# A minibinder against integrin alpha-X

The starting design was an 87-residue minibinder that met its target, listed as integrin alpha-X and possibly a single domain of it, through its second strand and second helix. All structures described here, like every gain, loss or lack of change, were computed rather than measured.

Target sequence: MKKINFFPRTKSEAMEIANEYIASKDGLAYDMDMSVDEAKANAKIVCKNLTLTVTCDGESPLKLYYKYED

Starting design: SNELELNLSMDDDGDVTVEVDLSGDIDPDVAEEIIDDALEEFLEEIAALYYGDEEKLARLRRQLRPMRRFLRFMIRRYARKRRRRRR

In silico complex, binder last:
Amino acid sequence: MKKINFFPRTKSEAMEIANEYIASKDGLAYDMDMSVDEAKANAKIVCKNLTLTVTCDGESPLKLYYKYED
Amino acid sequence: SNELELNLSMDDDGDVTVEVDLSGDIDPDVAEEIIDDALEEFLEEIAALYYGDEEKLARLRRQLRPMRRFLRFMIRRYARKRRRRRR
């Protein structure tokens, strides 16, 4: 059995996941029941205190905890 | 065969963490069912442990919803990347 870590270690890794989540039809658009174009237009990424939050239309469907600011 | 295991825990502050053990090929729809079952079992365990503590249970439920979305997305992402590497 191989252990896979889904959680980002750095801010850069968290940003990569967040950008893919916003761009994917299976990500933010799916979770918010909107088009990919609408999701991209309304999504915001907020990073502070080692926490990345994706917001859209007053909701926060994705929150990622990372360990290092790089 | 072992395909997917989730190990969930909650600390004294009420924050939930998860470790994921994944091996071999996994059907994303099957993985989603495993995630749903694991989260429901975890919720039942914590609800029993913190019986009557409505604030802690509400905090738990608020954390599990985004956790489900994250795990679903990451497993489907993993499956897509695995198919591309299999050539």

The binder's second strand, from Val18 to Ser23, ran alongside the target's N-terminal loop, from Met1 to Phe7. From the second helix, binder residues Phe70, Met74, Ile75 and Tyr78 gathered around target Phe6, while Phe73 rested against target Glu20, Tyr21 and Gly27. Arginines on the same helix formed salt bridges with target Glu20, Asp26 and Asp31. Each trial was made from the best design so far.

## Trial 1: V20A

Calculations indicated that V20A disfavored complex formation. Binder Val20, on the second strand, had lain against target Phe6. Alanine kept that contact and added a backbone hydrogen bond to target Ile4, but binder Tyr78 parted from Phe6. The smaller side chain, also a poorer strand former, may have loosened the packing around the ring.

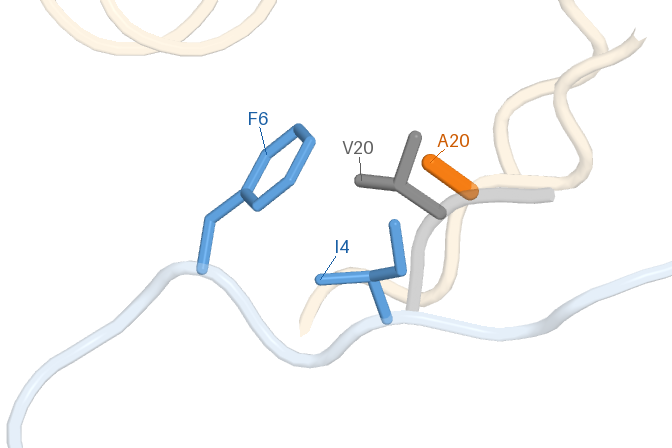
V20A beside target Ile4 and Phe6, with the old binder laid onto the new pose, the old side chain gray, the new one orange and target residues blue. Here and below, any dashes link polar atoms that lie close in one sampled model; the text counts only contacts that most of the models share.

## Trial 2: L22P+R69S

In a word, the prediction for L22P+R69S was worse. Binder Leu22 had touched target Ile4 and shared a backbone hydrogen bond with Lys2; proline, which lacks an amide hydrogen, kept neither contact. On the helix, Ser69 only grazed target Asp31 and Pro61, where arginine had rested. New contacts farther along the strand, including a salt bridge from binder Asp15 to target Lys67, did not compensate.

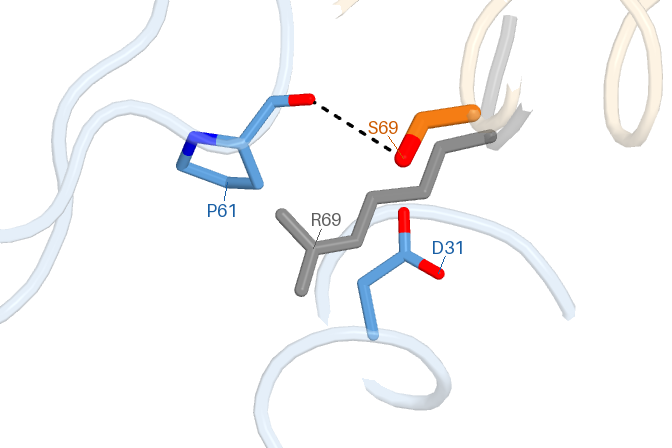
R69S with target Asp31 and Pro61.

## Trial 3: F70K

In the model, F70K looked like a far worse binder than the starting design. Binder Phe70 had reached from the helix into a hydrophobic patch formed by target Phe6, Phe7, Leu62 and Leu64. With lysine there, the binder could not be placed reliably, probably because a charged, flexible chain was a poor substitute for a ring among nonpolar neighbors.

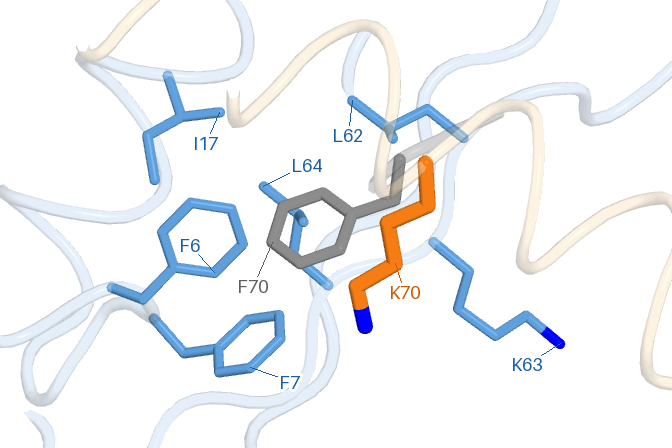
F70K among target Phe6, Phe7, Ile17, Leu62, Lys63 and Leu64.

## Trial 4: I75W

Predicted binding was impaired in the I75W variant. Isoleucine at this helix position had sat against target Phe6, whereas tryptophan scarcely met it. Target Ile4 exchanged binder Leu22 for Val20 as a neighbor, and binder Gln63 reached target Tyr65. These shifts suggested that the bulky indole did not fit the available space.

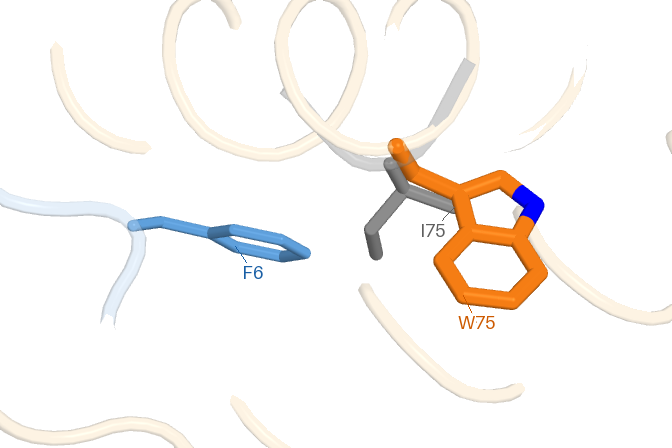
I75W beside target Phe6.

## Trial 5: N2D+I75R

Once N2D+I75R was introduced, the modelled interaction weakened sharply, and no dependable bound arrangement emerged. Binder Asn2, in a loop, had only brushed target Met1, while Ile75 had helped enclose target Phe6. A charge beside that ring was the likelier cause, although the mutations were not tested separately.

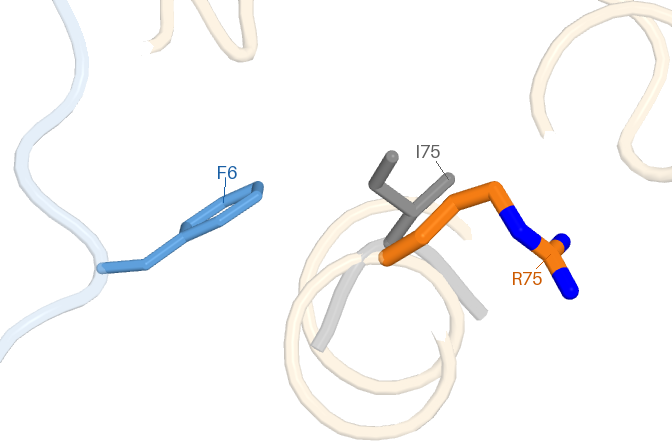
I75R beside target Phe6, with the variant laid onto the earlier design's pose.

## Trial 6: F73I

Calculations indicated that F73I strongly disfavored complex formation. The ring of binder Phe73 had covered target Glu20, Tyr21 and Gly27, where a helix meets a loop, and without it the binder's position became uncertain. Isoleucine is also hydrophobic, so the site probably depended on the reach and flat face of the ring.

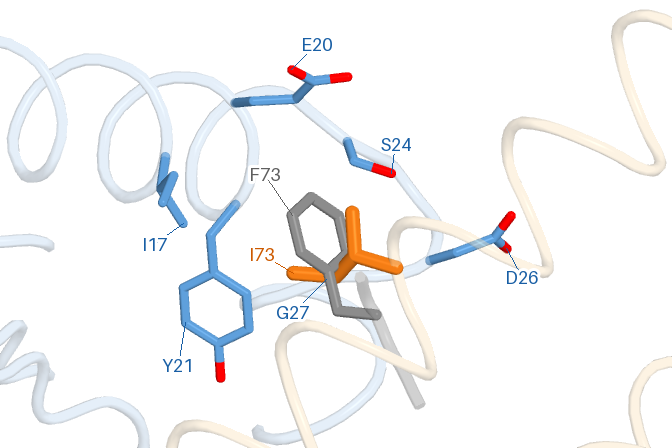
F73I with target Ile17, Glu20, Tyr21, Ser24, Asp26 and Gly27.

## Trial 7: D21F

In the model, D21F looked like a far better binder than the starting design. Binder Asp21, on the second strand, had touched target Met1; phenylalanine lay against both Met1 and Lys3. The ring plausibly offered a broad nonpolar surface to the methionine and to the hydrocarbon stem of the lysine. D21F was carried forward in the new best design so far.

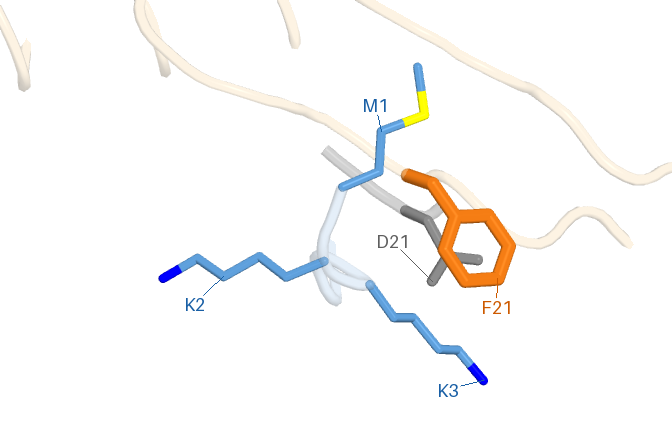
D21F with target Met1, Lys2 and Lys3.

## Trial 8: D15E

The computed effect of D15E was, in a word, neutral. Neither aspartate nor glutamate at this position on the binder's second strand held a lasting contact with the target. Lengthening the side chain while keeping its charge apparently mattered little, and the mutation was not retained.

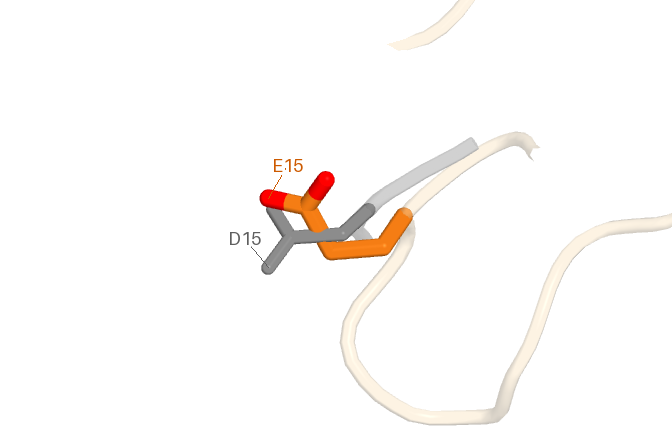
D15E, with no target residue close enough to be drawn.

## Trial 9: L22P+R69M

Predicted binding was severely impaired in the L22P+R69M variant. Binder Pro22 touched target Ile4 and Phe6 but lacked the backbone hydrogen bond to Lys2. Binder Met69 stayed against target Asp31, though without a complementary charge, and lost Pro61. Both proline variants pointed to disturbed strand pairing, but each also removed Arg69, so the cause remained unresolved.

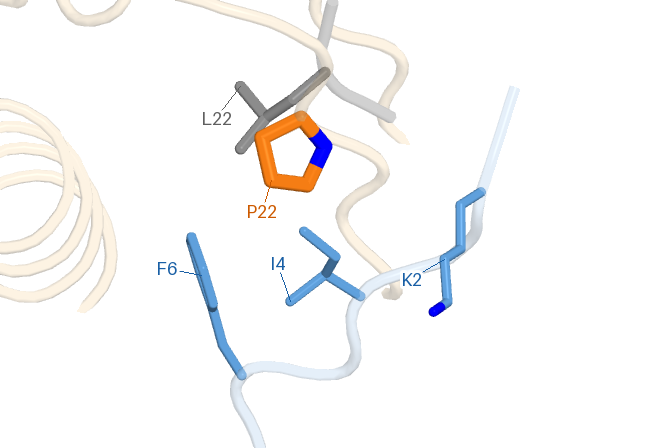
L22P with target Lys2, Ile4 and Phe6.

## Trial 10: V20A

When V20A was introduced alongside the retained Phe21, the modelled interaction weakened. In this background binder Val20 shared a backbone hydrogen bond with target Ile4; alanine bonded to Phe6 instead, and binder Leu22 took up Ile4. Target Lys3 also switched its salt bridge from binder Glu19 to Glu5. The target's loop appeared to have slipped along the strand into a less favorable register.

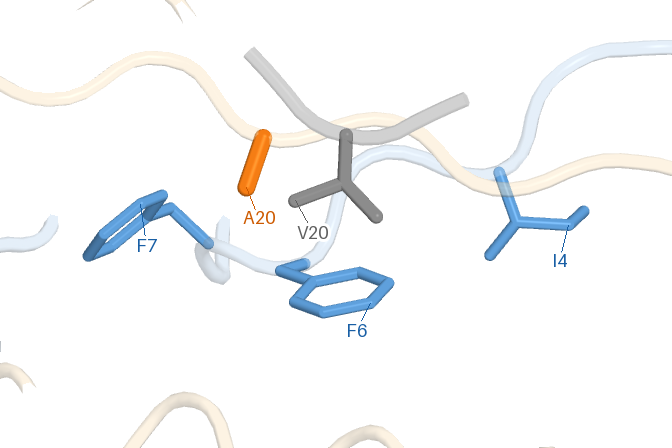
V20A with target Ile4, Phe6 and Phe7.

## Trial 11: L22G

Calculations indicated that L22G was about neutral toward complex formation. Glycine gave up the leucine's contact with target Ile4 but preserved the backbone hydrogen bond to Lys2, and binder Val20 now leaned on Ile4. The side chain thus seemed dispensable when the pairing held and a neighbor filled in. Leucine was kept.

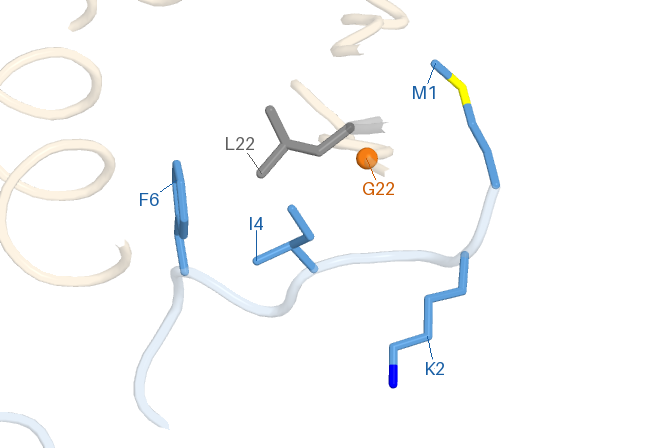
L22G with target Met1, Lys2, Ile4 and Phe6.

## Trial 12: M74R

Put briefly, the prediction for M74R was far worse. Binder Met74 had spanned target Phe6 and Ile17, whereas arginine held only Phe6. Contacts shifted along the helix: binder Phe70 picked up Ile17, but Arg72 lost target Tyr30 and its hydrogen bond to the Asp26 backbone. A charge in this nonpolar site probably unsettled the seating of the helix.

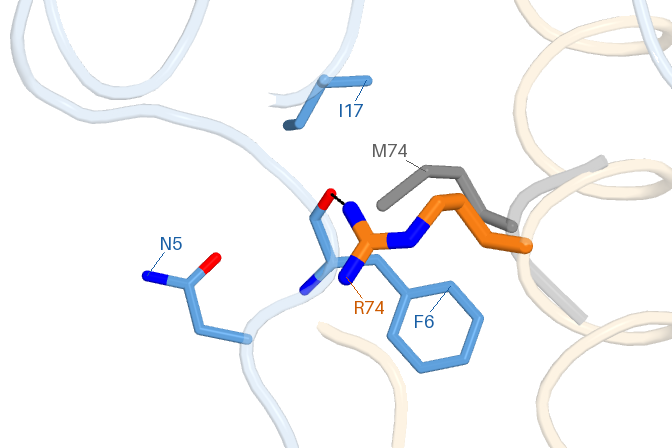
M74R with target Asn5, Phe6 and Ile17.

## Trial 13: V18I+E19S

As modelled, V18I+E19S looked like a far worse binder than the best design so far. Binder Ile18 met target Phe7 as valine had, but Ser19 lost the glutamate's packing and salt bridge with target Lys3. Along the strand, binder Val20 lost its backbone bond to target Ile4, and Phe21 left target Met1. Removal of the charge pair was a plausible cause, though extra bulk at position 18 could have contributed.

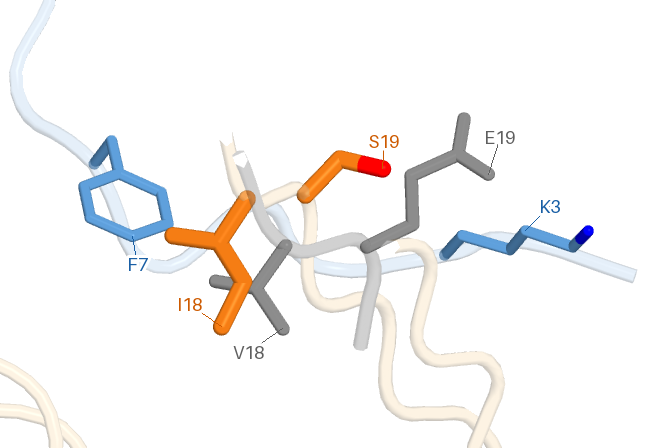
V18I+E19S with target Lys3 and Phe7.

## Trial 14: E3L+R76K

Predicted binding was essentially unchanged in the E3L+R76K variant. Position 3, on the binder's first strand, only skimmed target Met1 with either side chain. On the helix, Lys76 lay against target Asp26 as arginine had, preserving a positive charge near the acid. Neither mutation was carried forward.

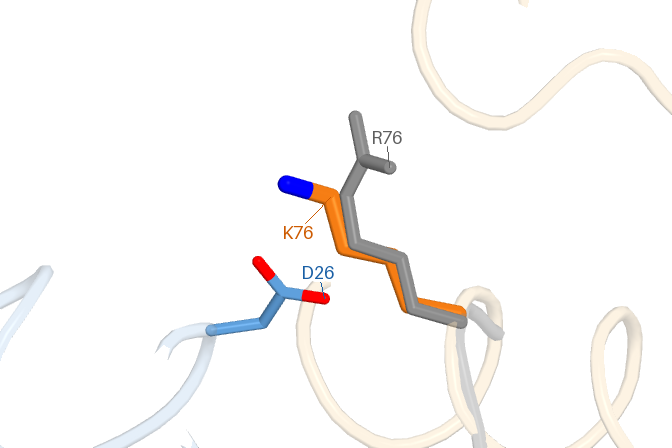
R76K beside target Asp26.

## Trial 15: N2L+V20L

Once N2L+V20L was introduced, the computed interaction weakened greatly. Binder position 2 had no stable hold on the target before or after. Leu20 kept the backbone bond to target Ile4, but its side chain met Ile4 in place of Phe6, and binder Ile75 also lost Phe6. Disrupted packing around that ring was the likelier explanation, although V20L was not tested alone.

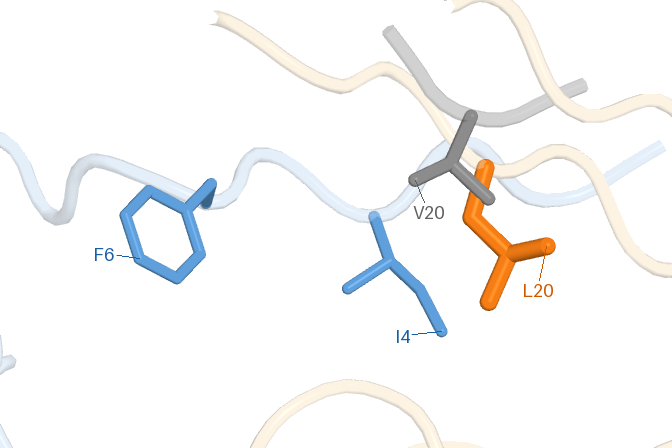
V20L with target Ile4 and Phe6.

## Trial 16: L22F

Calculations indicated that L22F disfavored complex formation. Binder Phe22 retained the backbone bond to target Lys2 and the contact with Ile4, and it also reached Phe6, while binder Ser23 lost target Met1. The larger ring may have crowded the end of the strand, but the contacts gave no clear explanation.

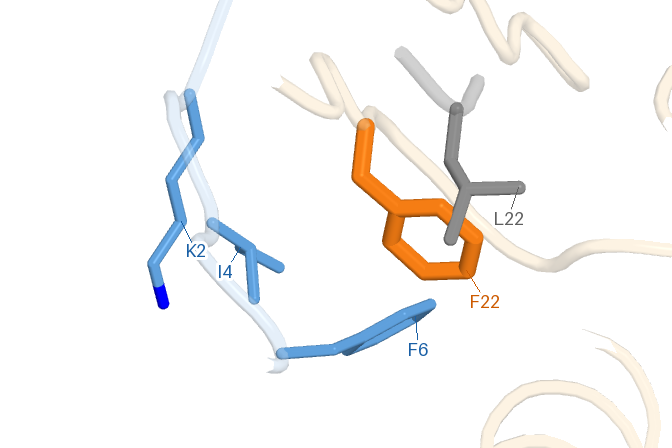
L22F with target Lys2, Ile4 and Phe6.

## Trial 17: L22F+I75M

For L22F+I75M, the one-word prediction was worse. Binder Phe22 kept leucine's contacts with target Lys2 and Ile4, and Met75 met target Phe6 as isoleucine had. The unchanged partners did not explain the decline, though it agreed with the result for L22F alone.

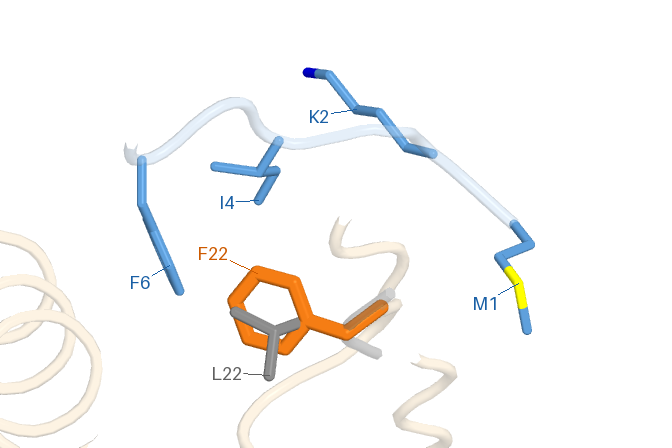
L22F with target Met1, Lys2, Ile4 and Phe6.

## Trial 18: I46K+P66T

In the model, I46K+P66T looked like a better binder than the best design so far. Position 46, on the binder's first helix, made no lasting target contact in either form, and position 66, on the second, stayed at the fringe of target Pro61 and Lys63. The contacts did not account for the gain. Replacing proline may have eased the helix, or lysine may have suited the binder's surface. Both mutations were carried forward.

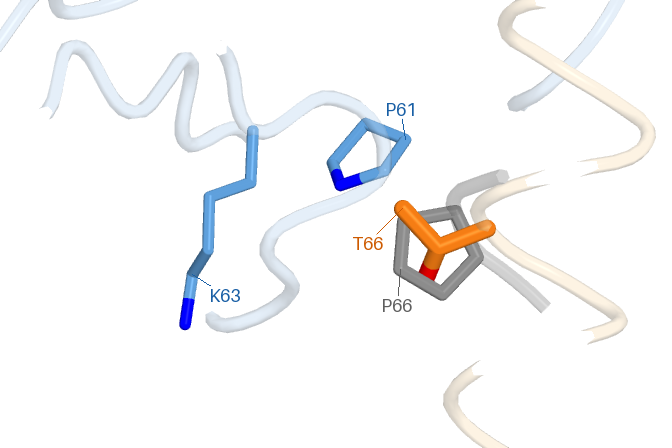
P66T with target Pro61 and Lys63.

## Trial 19: L22A+M67I

Predicted binding was impaired in the L22A+M67I variant. Binder position 67, on the second helix, engaged the target with neither side chain. Ala22 bonded to the backbone of target Ile4 instead of Lys2, binder Val20 paired with target Phe6, and target Lys3 traded binder Glu19 for Glu5. This resembled the slip in trial 10. Since glycine had been tolerated at position 22, smaller size alone could not explain it.

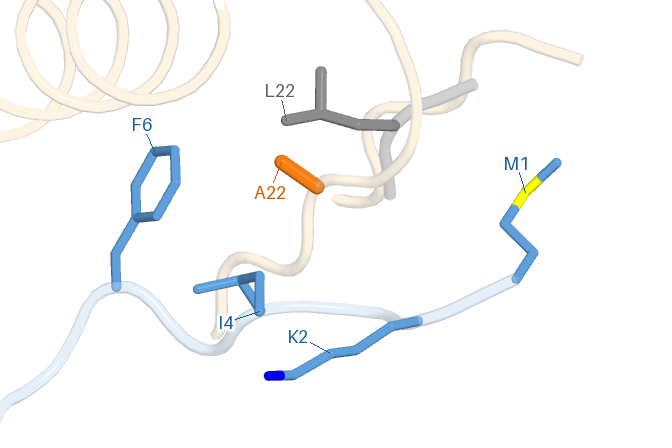
L22A with target Met1, Lys2, Ile4 and Phe6.

## The final design and the target's preferences

The best design overall carried D21F+I46K+P66T. It was predicted to bind far better than the starting design, and its interface was modelled with confidence.

Final design: SNELELNLSMDDDGDVTVEVFLSGDIDPDVAEEIIDDALEEFLEEKAALYYGDEEKLARLRRQLRTMRRFLRFMIRRYARKRRRRRR

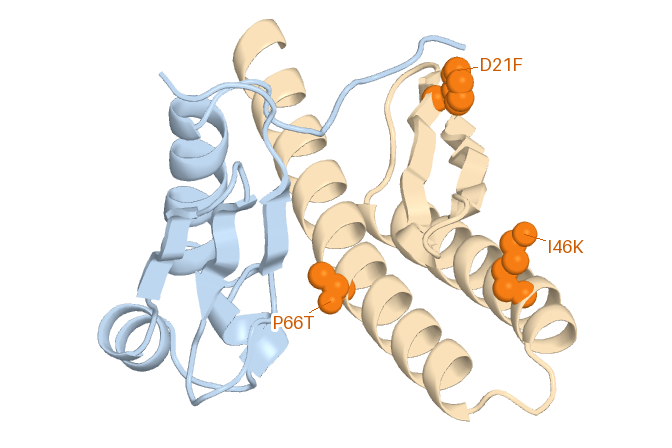
The whole final complex, with the target pale blue, the binder pale orange and the side chains changed by D21F+I46K+P66T as orange spheres.

The predictions favored a strand paired with the target's N-terminal loop, with backbone bonds from binder position 20 to target Ile4 and from position 22 to target Lys2. Phenylalanine at 21, against target Met1 and Lys3, gave the clearest gain. Valine suited position 20 best among the residues tried, and Val18 with Glu19, the salt-bridge partner of target Lys3, was worth preserving as a pair. Position 22 accepted leucine or glycine.

On the helix, the predictions favored aromatic rings at 70 and 73, methionine at 74 and isoleucine at 75, covering the surface around target Phe6, Phe7, Ile17 and Tyr21. Basic side chains faced the target's acidic Glu16, Glu20, Asp26 and Asp31, and Lys46 with Thr66 helped for reasons that remained unclear. The changes to avoid, by these predictions, were charges within the hydrophobic cluster, loss of either ring, bulky aromatics at 22 or 75, and mutations that broke or shifted the strand pairing.